Side-chain substitutions in a minibinder against an ester cyclase

The target is an ester cyclase from Mucilaginibacter, possibly one domain of the full protein: MENEKSNTIRSWYNEVWNSGNAGAIAEMMHPEANAFGLSPEPIVGSDGFRPFYEAFNNDYAGIHVTVEKMLVDGDYVTAICTVTATHKQSGKPVNFMGTSITRVQEGKITEGWNFFDFLTLNLQTGKISPEQLV

Its site spans a set of strands bearing Leu71, Asp73, Ile80, Thr99, Ile101 and Phe115, together with neighbouring helices and loops.

The starting binder is a helical design of 65 residues: LRKEAVEASREPRAVQERMLAEGEVTREHAEELLRIARKYGPAPSYFAGSFDPEAREEFRELLRQ

Modelled complex:
């Protein structure tokens, strides 16, 4: 069952990632919110998210995030997603999954925990070879 | 690339595959993801909450409500 909190998360992916609206980051993510699981160190605030967003867009074209299913549990939204894009340097398509657990308060993301399959992504682009998995 | 980093990247995928097979996302799935994040500690490449035990416990408490 979807509500204002799940609609906020769907809008986040649609505006920021699917529509490439960088300005929406500051509108939808609280300046003190942290994002965990996207880099080795926490991303700090909406200002800290912008460099991560720009780096991903520098490397990948045609980014599309499909929200497959969601759970709303109080302020928390758990969303399982599929990400597709084209890796610019190699021309290879990428398709990987991830899950986010996001706290939404007053229409803004106030914290986020991410479990995206970057290992699959890096295998698809050739950044990591299968031999390195042994 | 260390085995622990590979396992830390693949264990959440098993939970995600269960979500898809069951056709829904449940609180138990979310709790399992948090357990995986706690298991791999402060150096997992890309897992939420692993570096802040208080944040992990706070999130777990909220899920119990």

Nothing here has been measured; structures and outcomes alike are computed. Each step alters the reference, meaning the best design so far, and is compared with it. Substitutions are always in the binder.

In the binder, Val25 sits in a loop against the target's Lys69, Leu71 and Thr78, and Leu62 in helix 4 touches the target's Tyr76. What do V25L and L62Y together do to binding? They are predicted to impair it severely. The variant cannot be placed reliably on the target. Either larger side chain might crowd the interface, but their effects cannot be separated.

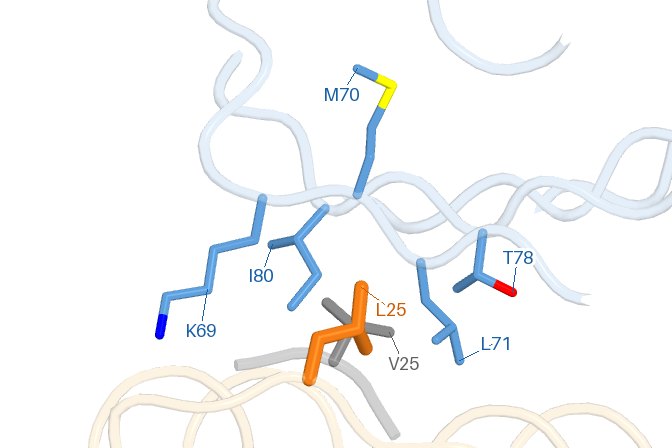
V25L near the target's Lys69, Leu71 and Thr78, with the old side chain gray, the new one orange and target residues blue. Throughout, dashed lines are the polar contacts of just the one model drawn; some don't hold up in repeat predictions, and the text doesn't count them.

Leu33, in the binder's helix 2, rests on the target's Thr99, Ile101 and Phe115. Might the L33Y variant be expected to bind more poorly? Yes, much poorer binding is expected, and no dependable model of the complex emerges. A plausible reason is that this largely nonpolar patch fits leucine but cannot accommodate a long ring tipped with a hydroxyl.

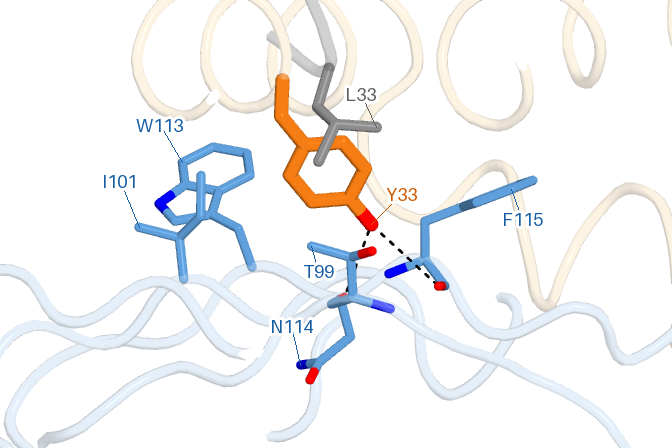
L33Y beside the target's Thr99, Ile101 and Phe115.

The binder's Pro44, in helix 3, has no lasting contact with the target. Would you keep the P44M variant or drop it? Keep it; predicted binding improves greatly, and it becomes the reference. Met44 reaches the target's Phe115, and the binder settles into a shifted position. Its Ser45 now hydrogen-bonds to the backbone of the target's Ser39, while its Phe47 meets the target's Phe118 and Leu119. The flexible, nonpolar methionine probably fills unused space, and removing proline may also relax the helix.

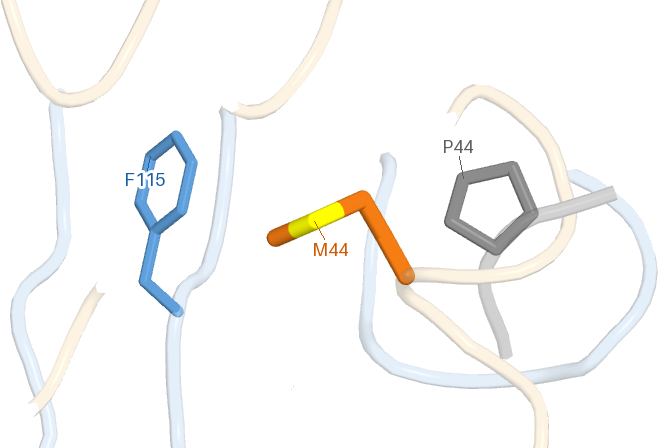
P44M next to the target's Phe115.

Arg13, in the binder's helix 1, forms a salt bridge with the target's Asp117 and a hydrogen bond with its Thr120. Suppose R13W is introduced. What happens to binding? It probably weakens a great deal. Tryptophan only grazes Asp117, and both polar links disappear. Its neutral ring apparently cannot replace a positive charge facing an acidic residue.

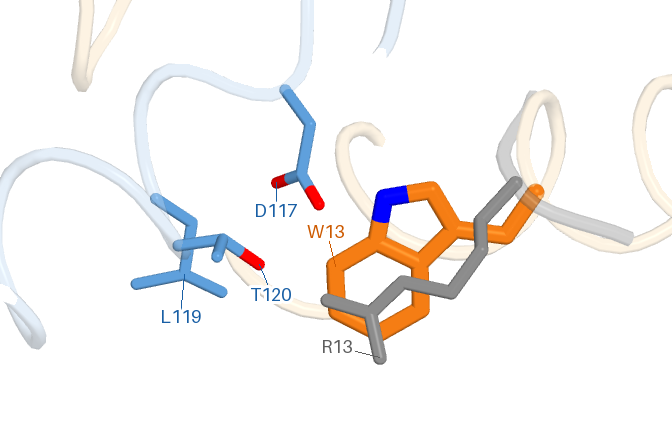
R13W with the target's Asp117, Leu119 and Thr120.

Return to the binder's Val25, nestled against Lys69, Leu71 and Thr78 of the target. Explain what V25Y does to binding. It sharply impairs predicted binding, leaving no trustworthy bound arrangement. The spot may have room only for a compact side chain, which would also fit the earlier variant carrying leucine here.

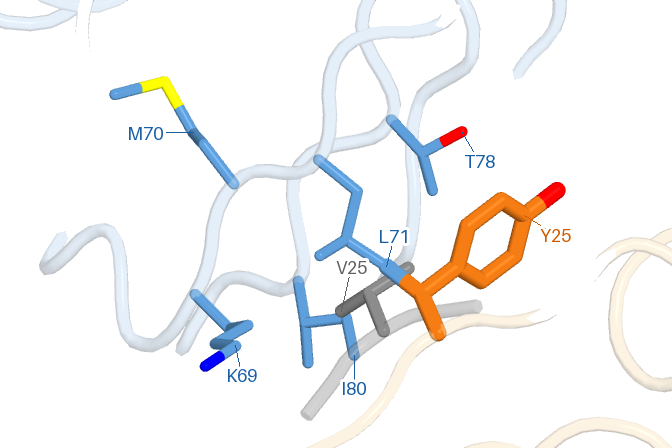
V25Y among the target's Lys69, Leu71, Thr78 and Ile80.

The binder's Arg27, in helix 2, makes a salt bridge with the target's Asp73. Might R27M be expected to weaken binding? Yes, poorer binding is expected. Methionine lies against the target's Leu71 and Asp73 but has no charge to offer, and the packing seems too little to repay the lost bridge.

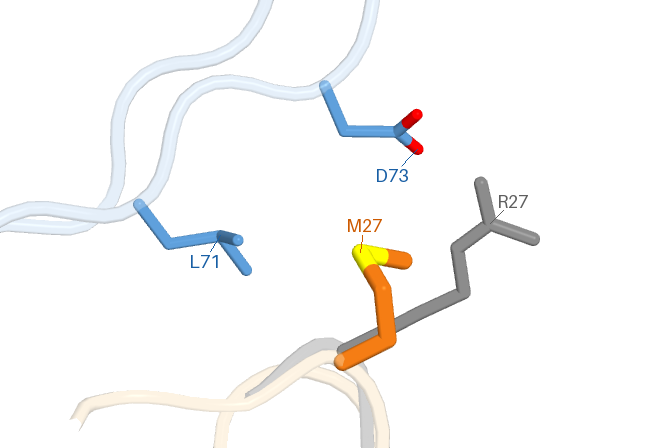
R27M beside the target's Leu71 and Asp73.

Ala48, in the binder's helix 3, touches the target's Leu38 and Phe118. Would you keep A48I or drop it? Drop it; modelled binding suffers. Isoleucine retains both partners and adds the target's Ser39 and Phe52, but the binder's Phe51 loses its hold on the target's Phe118 and Leu121. The branched side chain likely gains its contacts by displacing a more useful neighbour.

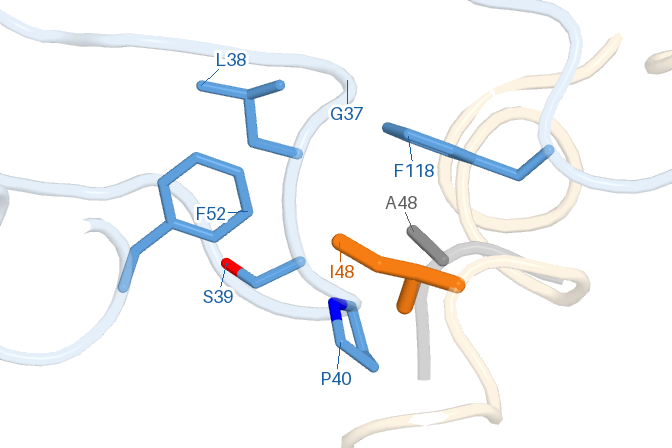
A48I among the target's Leu38, Ser39, Phe52 and Phe118.

The reference still pairs its Arg27 with the target's Asp73. Suppose R27K is introduced. What happens to binding? Probably little change at all, and the reference stays as it is. Lysine lies against Asp73 and preserves the salt bridge. Set beside the methionine result, this suggests that positive charge matters more here than the exact side chain.

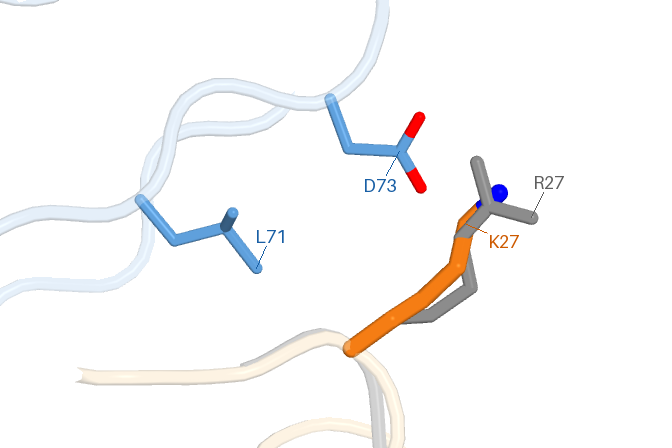
R27K with the target's Leu71 and Asp73.

The binder's Val6, in helix 1, lightly brushes the target's Leu119 and Leu133, while Pro53 in binder helix 4 has no stable partner on the target. What do V6A and P53D do to binding? They impair it greatly in the prediction. Ala6 still skims Leu119, and Asp53 finds no regular partner. These small contact changes do not explain so large a loss, and neither substitution can be singled out.

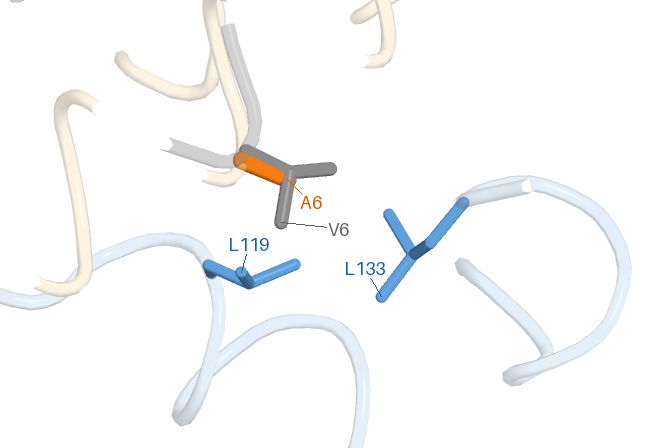
V6A near the target's Leu119 and Leu133.

Pro12, in the binder's helix 1, leans on the target's Phe115. Might the P12M variant bind more poorly? No; predicted binding is similar, and the substitution is not carried forward. Methionine spreads across the target's Phe115, Phe116 and Asp117. Elsewhere, binder Phe47 gains contact with target Leu133, while binder Leu33 loses target Ile101, so gains and losses may cancel.

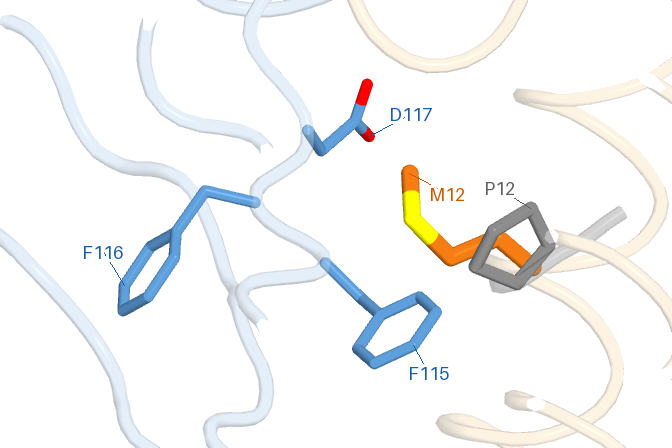
P12M alongside the target's Phe115, Phe116 and Asp117.

Ser45, in the binder's helix 3, touches the target's Ser39 and hydrogen-bonds to its backbone. Would you keep S45G or drop it? Keep it; computed binding improves, making this the new reference. Glycine gives up the hydrogen bond and only brushes the target's Gly37, Ser39 and Pro40, but the binder's Pro42 now rests on Pro40. Removing the side chain may let the helix sit more comfortably against this target loop.

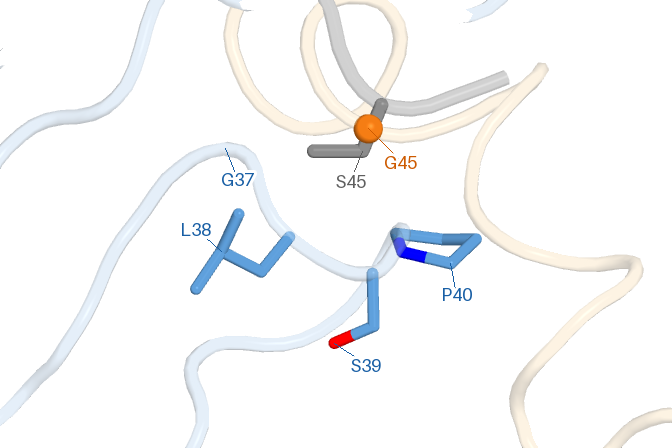
S45G by the target loop running from Gly37 to Pro40.

The binder's Arg27 bridges to the target's Asp73, and Glu58 in binder helix 4 has no consistent target contact in the reference. Suppose R27K and E58M are introduced together. What happens to binding? It is predicted to improve, and both substitutions enter the reference. Lys27 keeps the bridge, and Met58 just reaches the target's Pro40. The binder's Arg2 and Ser50 gain hydrogen bonds to the target's Gln132 backbone and Asn122, respectively, while binder Leu1 and Ala48 lose some packing. Since R27K alone was neutral in an earlier reference, E58M or the pairing may be responsible, but E58M is not tested alone.

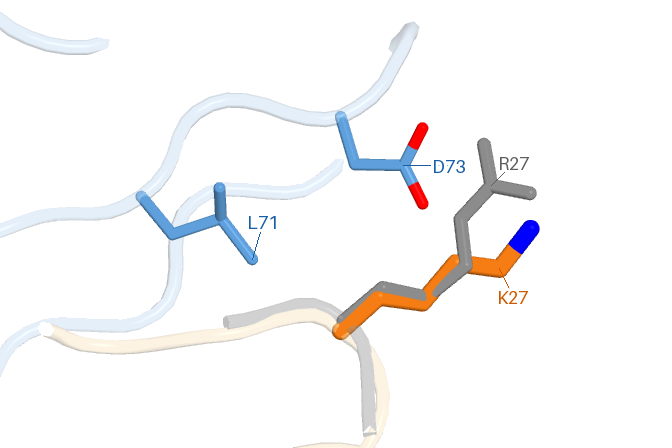
R27K facing the target's Asp73 and Leu71.

In the binder's helix 4, Ala55 touches the target's Pro40, and Leu63 the target's Ile128. Explain what A55V and L63Q do to binding. They are predicted to impair it badly. Neither new residue holds a contact, and the binder's Arg2 and Tyr46 lose theirs, although its Leu1 and Ala48 regain some packing. Valine may be too bulky beside the loop, or glutamine too polar for isoleucine, or both.

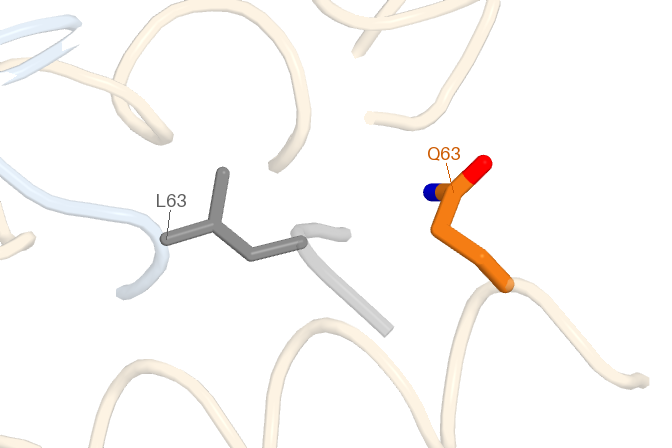
L63Q, with the old binder laid onto the new pose and no target residue near enough to draw.

In helix 1, the binder's Arg2 touches the target's Gln132 and bonds to its backbone. Binder Gln16 lies on the target's Ile80, Gly98 and Thr99, hydrogen-bonding to Thr99 and the Phe115 backbone. Might R2A with Q16M bind more poorly? Yes, far poorer binding is expected. Ala2 loses touch with the target, and Met16 packs in much the same place without hydrogen bonds, while several contacts elsewhere rearrange. Losing polar anchors is the likely cause, though each position's share is unknown.

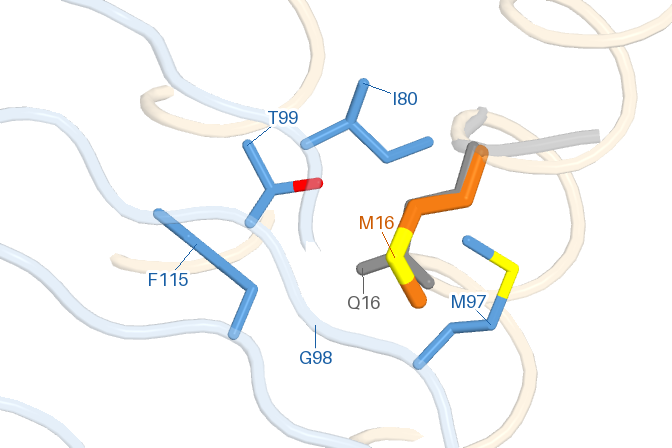
Q16M among the target's Ile80, Met97, Thr99 and Phe115.

The binder's Ala30, in helix 2, sits against the target's Thr78, and Pro42 in binder helix 3 against the target's Pro40. Would you keep or drop a variant with A30T and P42M? Drop it; predicted binding suffers heavily. Thr30 hydrogen-bonds to Thr78 and reaches the target's Ile101, and Met42 still meets Pro40, so the contacts do not account for the loss. Crowding or a change in backbone shape is possible.

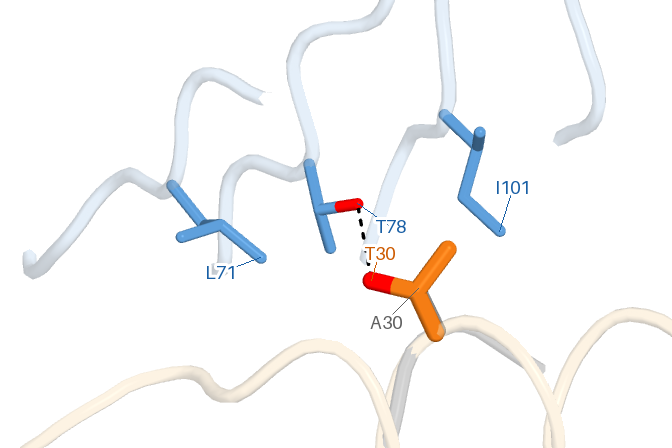
A30T near the target's Leu71, Thr78 and Ile101.

The binder's Leu33 still covers Thr99, Ile101 and Phe115 of the target. Suppose L33P is introduced. What happens to binding? It is expected to weaken drastically, and the binder has no credible placement. Proline probably both disturbs helix 2 and leaves the patch unfilled. Together with the tyrosine result, this points to a need for leucine's size and shape.

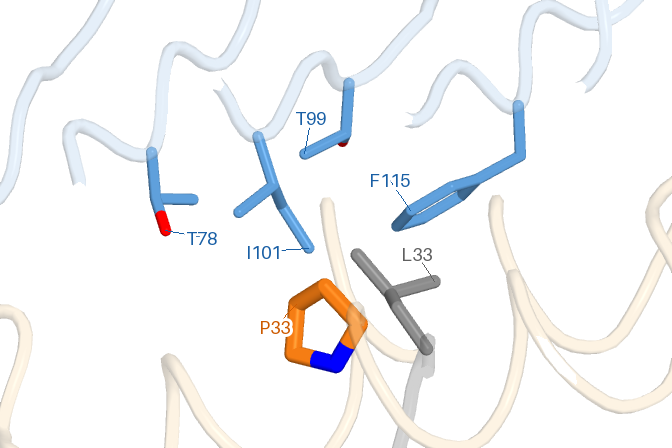
L33P with the target's Thr99, Ile101 and Phe115.

The binder's loop residue Glu24 grazes the target's Lys69. Binder Phe47, in helix 3, presses on the target's Phe118, Leu119 and Ile128, and its backbone hydrogen-bonds to target Asn122. What do E24Y and F47M do to binding? They strongly impair modelled binding. Tyr24 finds no lasting contact, whereas Met47 keeps all the old partners. Among other shifts, binder Gln16 trades its bond to the target's Phe115 backbone for one to the Thr99 backbone. Methionine may fill the space less well than a ring, but E24Y could also be responsible.

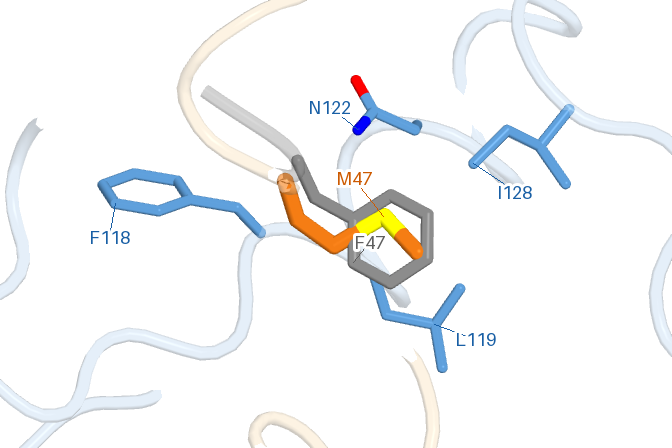
F47M among the target's Phe118, Leu119, Asn122 and Ile128.

Leu20, in the binder's helix 1, lies on the target's Ile80 and Met97, and Phe59, in binder helix 4, on the target's Asn122 and Ile128. Might L20E with F59Y bind more poorly? Yes, much weaker binding is expected. Glu20 retains only Met97, and Tyr59 makes only glancing contact with the target's Asn122, Lys127 and Ile128. Both substitutions add polarity where nonpolar side chains packed, and either or both could be costly.

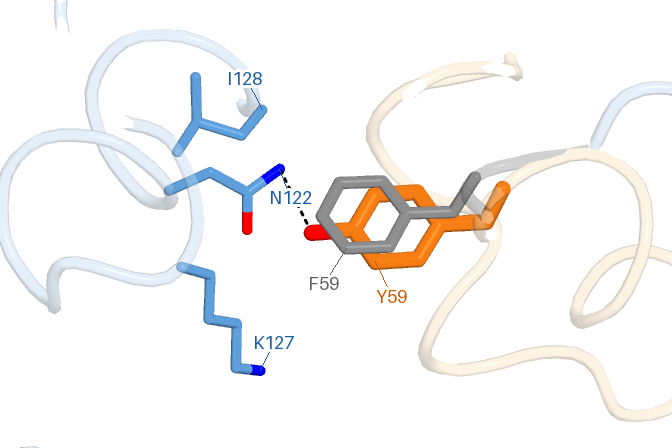
F59Y beside the target's Asn122, Lys127 and Ile128.

The best design overall carries R27K, P44M, S45G and E58M, and is predicted to bind far better than the start, with a confidently modelled interface: LRKEAVEASREPRAVQERMLAEGEVTKEHAEELLRIARKYGPAMGYFAGSFDPEAREMFRELLRQ

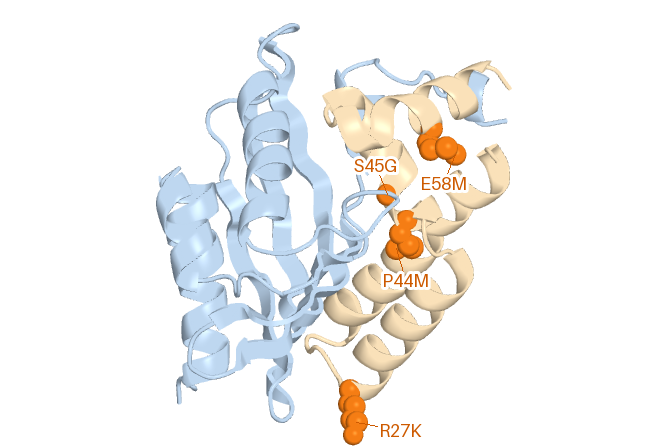
The whole final complex, with the target pale blue, the binder pale orange and side chains that differ from the start as orange spheres.

The predictions favor a binder that covers the target's strands with closely fitting nonpolar side chains. The clearest gain comes from methionine at binder position 44, which joins Pro12, Leu33 and Ala37 around the target's Phe115. Leucine is preferred at 33 and compact valine at 25. The binder's Phe47, Phe51, Phe59 and Leu63 extend the packing to the target's helices and Ile128, and binder Leu20 covers target Ile80, though none is tested alone.

They also favor specific polar partners: arginine at 13 for the target's Asp117 and Thr120, either lysine or arginine at 27 for its Asp73, and probably glutamine at 16 for its Thr99 and Phe115 backbone. Beside the target loop from Gly37 to Pro40, small residues fare best, with glycine at binder position 45 and alanine at 48. Methionine at 58 is supported only alongside Lys27. The predictions argue against extra bulk at 25, 33 or 48, proline at 33, and loss of positive charge at 13 or 27, and, less certainly, against making the nonpolar contacts more polar.